Substitutions in a minibinder against a Bacillaceae Knr4/Smi1-like protein

The starting design is a helical minibinder of 84 residues that lies against its target, a Knr4/Smi1-like domain-containing protein from Bacillaceae, mainly through its first helix. All structures and outcomes here are computed by a structural model and have not been verified by measurement.

Target sequence: MENIIFNMAKSFIERAEILSKATLGRTATDEEIKLLKQKFDSKLPDWYYFLISELPLIHMEIGWQDEDKEVQYIEILTPKDMIDESYNAYPGIPILNKGYICIGIDPSGSGDPYFINFNNPEYPVFQIYHDSGDQPEEILSRGREKVTDSLRELFENGIILE

Starting design: MSELEEALYSLRHQLKRAMGFIKEGFKENAKFHLNKAAEALGDIDPELGEIFKELLAEGAGNEEVYKELKKVYEEKAEEARRNQ

Computed backbone of the complex, before any changes:
Amino acid sequence: MENIIFNMAKSFIERAEILSKATLGRTATDEEIKLLKQKFDSKLPDWYYFLISELPLIHMEIGWQDEDKEVQYIEILTPKDMIDESYNAYPGIPILNKGYICIGIDPSGSGDPYFINFNNPEYPVFQIYHDSGDQPEEILSRGREKVTDSLRELFENGIILE
Amino acid sequence: MSELEEALYSLRHQLKRAMGFIKEGFKENAKFHLNKAAEALGDIDPELGEIFKELLAEGAGNEEVYKELKKVYEEKAEEARRNQ
């Protein structure tokens, strides 16, 4: 099943390469993977490490369409920034033990971060508002917007920034 | 992607997060991200990074530090683009 997420991400990258004007990101280095494994341990599945080590997703901007049909973008974070946003910053700190790990940021506006719930086997993607406070129940009820029901869907329907 | 480009990405990221908190009046959260921005700047220019860390530790206002860090970011980013 994790092969489907990888295949959709690979397809997204291939679509971007065809356009030639799109800016690709980069793969994670071996040192970055080591750092993530050391910090996140079992909180991140092995397929996520494989995903960012094989595909140039870091810094890539993935477009998604909100309820108003406007395109918003997720910029994929480096491992260092993933760690900082998940362990050391808000709103990541209070929801880390709920399985939420920060994987991206809005490259425009106030930089509201994007999270995956890794405790859900569909790996749904959320934007979580920077000003949602410090109470996990409040953050997860009022302070978030679902981007996609699954990470697979994010890549499958991903819009390329030209 | 070079170490310079990576540091610039991190610097921009932390400045965006700091500004989000500045706008909402969350002073401690903003200061945290300004310190992370100064740290990222230190990967490019260690002496300047330390200057900003010291300003924050001495109680310089978050908005003033943000403005100066953003100016430095813009200068360094422009230099990086020209040298590509």

At the binder's N-terminal end, M1 and E6 lie against target R26 and H59. Midway along helix 1, binder H13 and R17 both engage target E85, and farther on, binder F21 and E24 meet target H130. Helix 2 adds packing from F32 and salt bridges to target D84 and K80. Each mutant is compared with its parent, the best design up to that point.

(1) Once H33N is adopted, the binder is predicted to bind the target far more loosely. Binder H33, on helix 2, only grazes target E85 and A89, yet the model cannot place the mutant with confidence. Asparagine is smaller and suits a helix less well, but such light contact does not explain so large a loss. The starting design remains the parent.

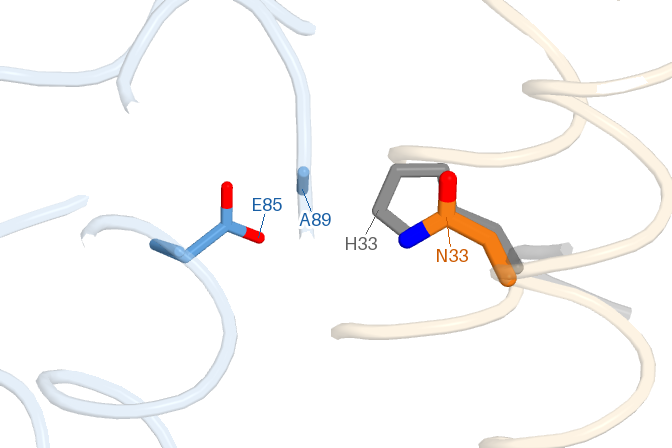
H33N beside target E85 and A89, with the old side chain in gray, the new one in orange and target residues in blue. These views use one predicted model apiece and draw its polar contacts as dashes; only those that persist from model to model count as bonds in the text.

(2) Benchmarked against the parent, the mutant combining S10E, H13Y, R17K and G20Y ranks far lower for predicted binding. It has no reliable pose and is dropped. In the parent, binder S10 hydrogen-bonds to target D81, while H13 packs against target L77, D81, E85 and I105 and hydrogen-bonds to E85. Binder R17 pairs with E85 and bonds to the backbone of target Y90, and the backbone of binder G20 bonds to target H130. Glutamate may repel D81, the tyrosines may crowd the interface, and lysine lacks arginine's spread of hydrogen-bond donors. No single substitution can be blamed.

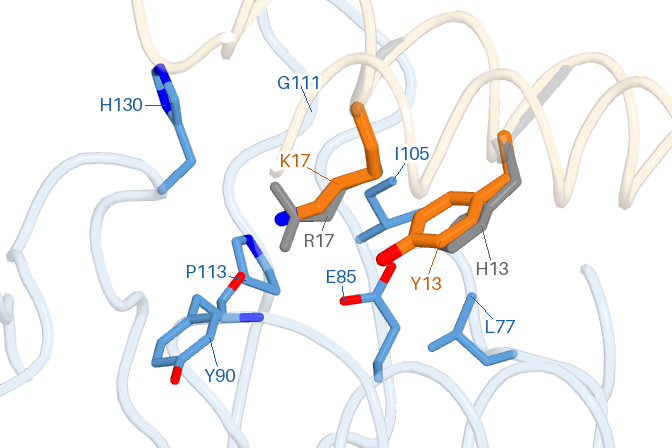
R17K and H13Y, laid onto the parent's pose, near target L77, E85, Y90, I105 and P113.

(3) The modelled interaction made by the E6D mutant gains greatly in strength over the parent. The shorter acid on helix 1 keeps the salt bridge to target R26 and the hydrogen bond to target H59. It no longer packs against either, however, and it comes near the like charge of target E32. Elsewhere, binder K36 begins to pack against target D84. These changes do not readily account for the size of the gain. This mutant becomes the parent.

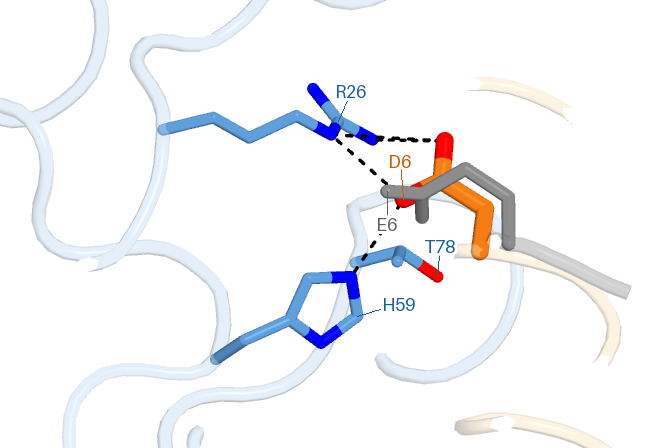
E6D with target R26, H59 and T78.

(4) Under H13N, R17F, F32I and K36Q, predicted binding is much worse. No dependable pose emerges, and the parent stands. Binder R17, which now also bonds to the backbone of target G111, gives way to a ring that can form neither its salt bridge nor its hydrogen bonds. Asparagine offers less packing surface than binder H13, isoleucine replaces the ring lying on target N88 and A89, and glutamine removes the charge paired with target D84. Any of these could contribute.

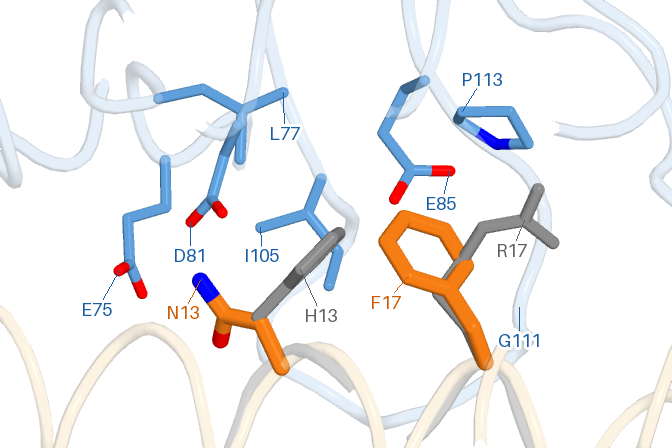
R17F and H13N among target L77, D81, E85, I105, G111 and P113.

(5) The binder is altered by K36E, and its predicted grip on the target is greatly loosened. In the parent, K36 reaches from helix 2 to pack against target D84 and form a salt bridge with it. The substitution probably turns that attraction into repulsion, and the mutant cannot be confidently placed. Because it is made alone, the loss can be assigned to this position. K36 is retained.

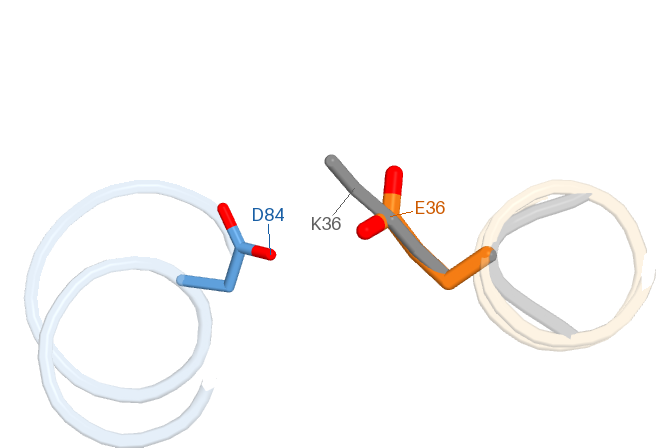
K36E, laid onto the parent's pose, opposite target D84.

(6) With Y9L and Q14E adopted, the binder is expected to bind far more loosely. The ring of binder Y9 rests on target H59 and E75 in the parent, and leucine may cover that surface poorly. Binder Q14 only brushes target D81, but glutamate would bring a negative charge to an already acidic patch. The mutant's pose is uncertain and the two effects cannot be separated. Neither substitution is kept.

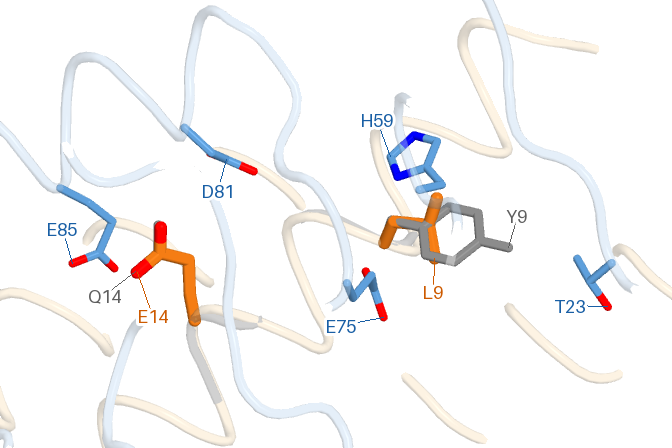
Y9L and Q14E, laid onto the parent's pose, near target H59, E75, D81 and E85.

(7) Against the parent, the mutant carrying Y9F and E24V ranks higher for predicted binding. Phenylalanine packs against target H59 and E75 as tyrosine did, so the hydroxyl seems dispensable. Binder E24 lay on target H130 and D131, close to the negative charge of the latter, whereas valine packs against D131 without a charge. Relief of that repulsion is a plausible cause, although the substitutions arrive together. Both pass into the new parent.

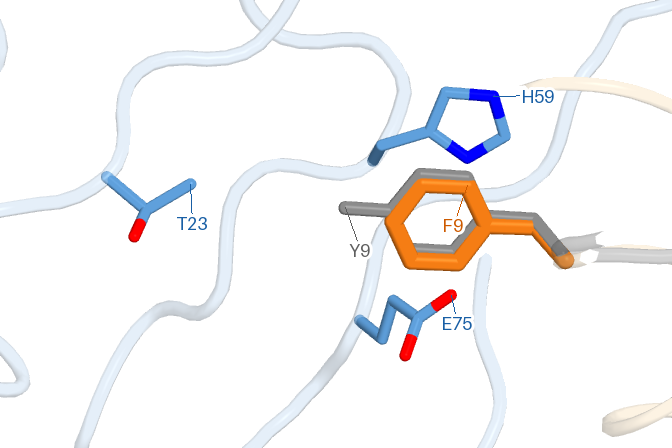
Y9F with target T23, H59 and E75.

(8) The modelled interaction of the V72I mutant keeps roughly the strength of the parent. Binder position 72 lies on helix 4, where neither valine nor the slightly larger isoleucine makes lasting contact with the target. V72 stays.

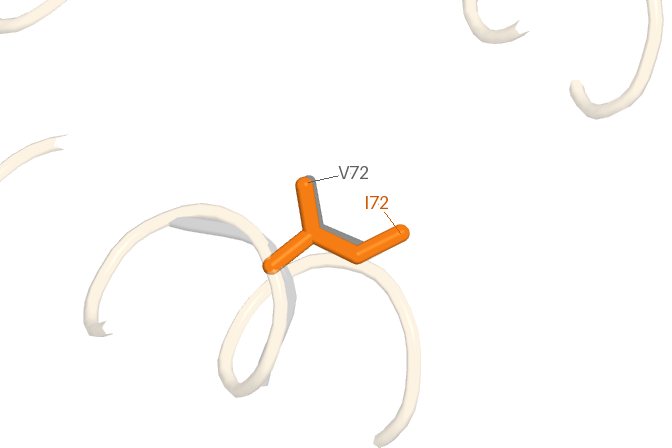
V72I, with no target residue close enough to be drawn.

(9) Under S10L, K16M, R17H and F21H, computed binding is much worse. Leucine cannot make the hydrogen bond from binder S10 to target D81, nor methionine the one from binder K16 to the backbone of target P107. Histidine is shorter than binder R17 and mostly uncharged, so it is unlikely to keep the links to target E85, Y90 and G111. Binder F21, which packs on target Y90 and H130, becomes a smaller, more polar ring. With no trustworthy pose, the loss cannot be apportioned, and the parent is unchanged.

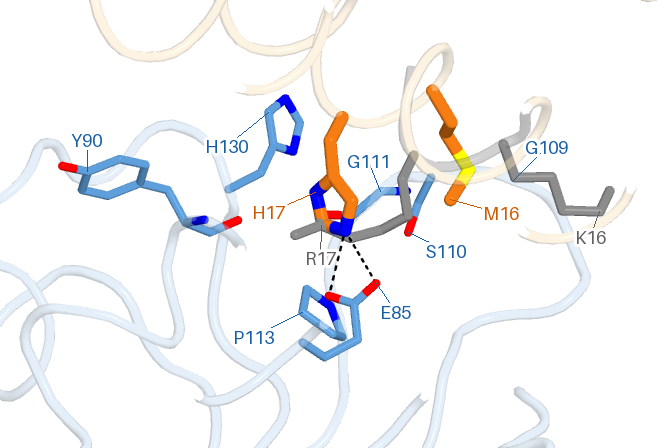
R17H and K16M near target E85, Y90, G109, G111 and P113.

(10) The binder is altered by D6E, K16L, M19L and L69V, and its predicted grip is tightened. The restored E6 packs against target R26 and H59 again and is no longer close to target E32. Binder L16 gives up lysine's backbone hydrogen bond and its contact with target G109, but still packs on target P107, whose nonpolar ring suits leucine. Binder positions 19 and 69 make no sustained target contact before or after.

Nearby, binder R12 picks up a hydrogen bond to the P107 backbone, and binder H13 replaces S10 in bonding to target D81. Packing is lost between binder F9 and target E75, and between binder H13 and target L77. No one substitution can be credited, and the earlier gain from E6D suggests that the better acid at position 6 may depend on its surroundings. All four are carried forward.

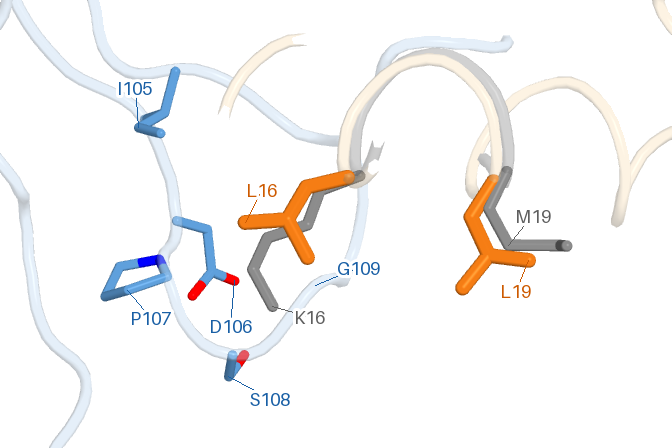
K16L and M19L, with target I105, D106, P107, S108 and G109.

(11) Once F9Y is adopted, the binder is predicted to bind about as before. Either ring packs against target H59, and the hydroxyl adds no evident contact. Although the parent has since changed, this suggests that E24V supplied the gain in mutant 7. F9 is retained.

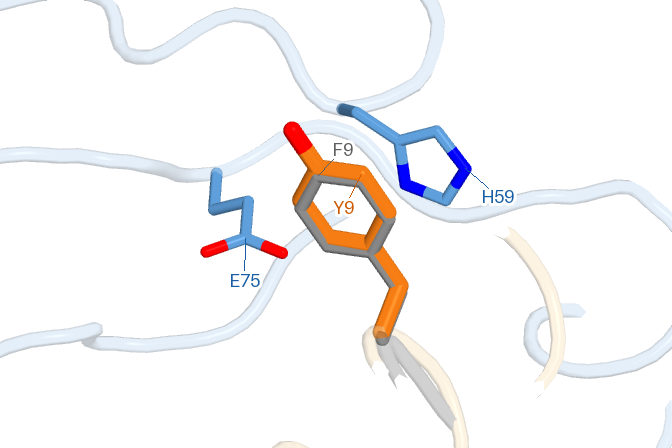
F9Y beside target H59 and E75.

(12) Benchmarked against the parent, the M1S mutant ranks about equally for predicted binding. Serine at the binder's N-terminus loses methionine's packing on target R26 and H59, and the hydrogen bond from binder R12 to target P107 also disappears. Neither contact appears essential. The parent keeps M1.

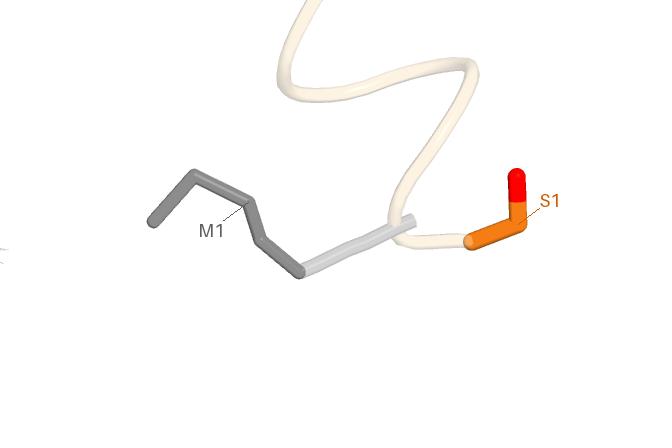
M1S, with the old binder laid onto the new pose and no target residue close enough to be drawn.

(13) The interaction made by the F26N mutant is expected to match the parent's fairly closely. In the loop after helix 1, binder F26 packs against target D131, and asparagine hydrogen-bonds to it instead. One kind of contact seems to compensate for the other. The substitution is not adopted.

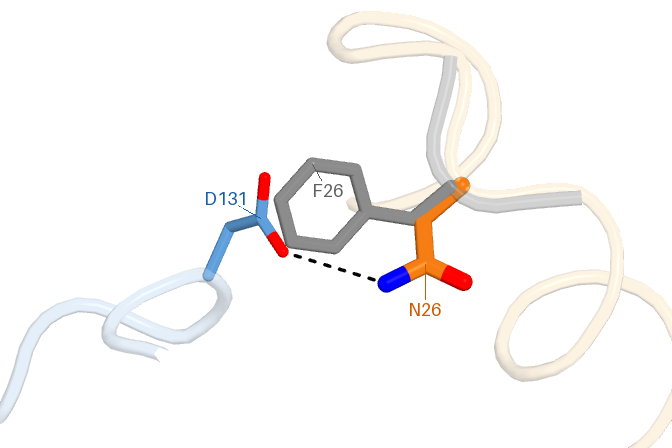
F26N next to target D131.

(14) Under V24S, predicted binding is essentially unaffected. Serine keeps valine's packing on target D131 and adds packing and a hydrogen bond to target H130, while binder R12 loses its bond to target P107. That valine and serine fare alike fits the idea that binder position 24 mainly needs to avoid a negative charge. V24 stays.

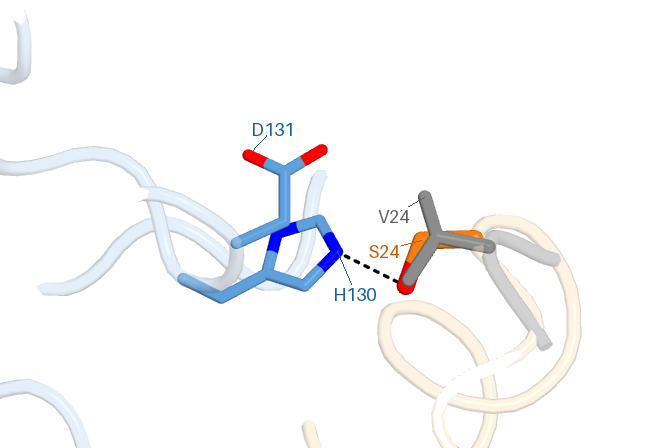
V24S with target H130 and D131.

(15) The binder is altered by F9Y, R12V, R17Y and K36N, and its modelled grip is greatly loosened. F9Y was tolerated alone, which points to the other substitutions. These remove the positive charges with which binder R12, R17 and K36 pair with target E75, E85 and D84, respectively. The arginines' bonds to the target backbone probably go as well, though the model finds no convincing pose in which to check. The mutant is dropped.

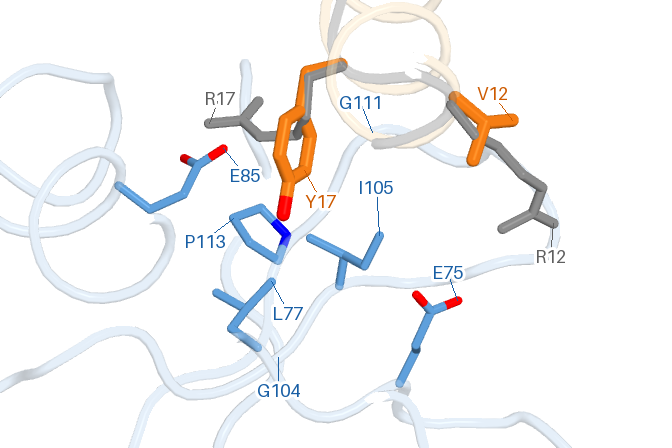
R17Y and R12V, laid onto the parent's pose, near target E75, E85, I105, G111 and P113.

(16) With N29E and N83E adopted, the binder is predicted to bind much as before. Binder position 29, on helix 2, only skims target Y90 with either side chain, and position 83, on helix 4, has no persistent target contact. Added negative charge seems to be tolerated at these peripheral sites. The parent is retained.

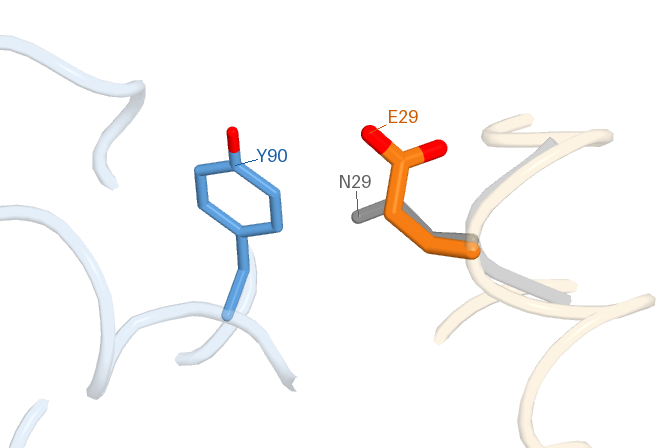
N29E near target Y90.

The best design overall is mutant 10. It differs from the start by Y9F, K16L, M19L, E24V and L69V, with position 6 back at glutamate. Its predicted binding is far better than the start's, and its interface is modelled with confidence.

Final design: MSELEEALFSLRHQLLRALGFIKVGFKENAKFHLNKAAEALGDIDPELGEIFKELLAEGAGNEEVYKEVKKVYEEKAEEARRNQ

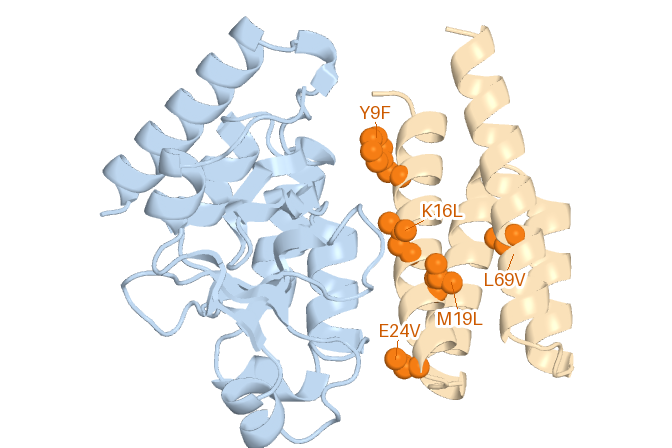
The final complex, with the target in pale blue, the binder in pale orange and side chains that differ from the start as orange spheres.

The predictions favor a binder that meets this target's acidic surface with positive and hydrogen-bonding side chains. On the binder, that means K36 opposite target D84, R17 reaching target E85 and the Y90 and G111 backbones, H13 bonding to target D81 and E85, and R12 paired with target E75. Every mutant that replaces one of these fares far worse, though only K36 is changed alone.

Around this center, the predictions favor an acid at binder position 6 for target R26, an aromatic ring at 9 for target H59, and a small uncharged residue at 24 beside target D131. The best design also packs L16 on target P107, F21 on Y90 and H130, and F32 on N88 and A89, and keeps glycine at 20 close to H130, although none of these is tested singly. Binder positions 1, 26, 29, 72 and 83 tolerate the changes tried. The predictions argue against negative charge facing target D84 or, less firmly, D131, against stripping the binder's central basic residues, and against replacing binder H33 with asparagine, however light its contact appears.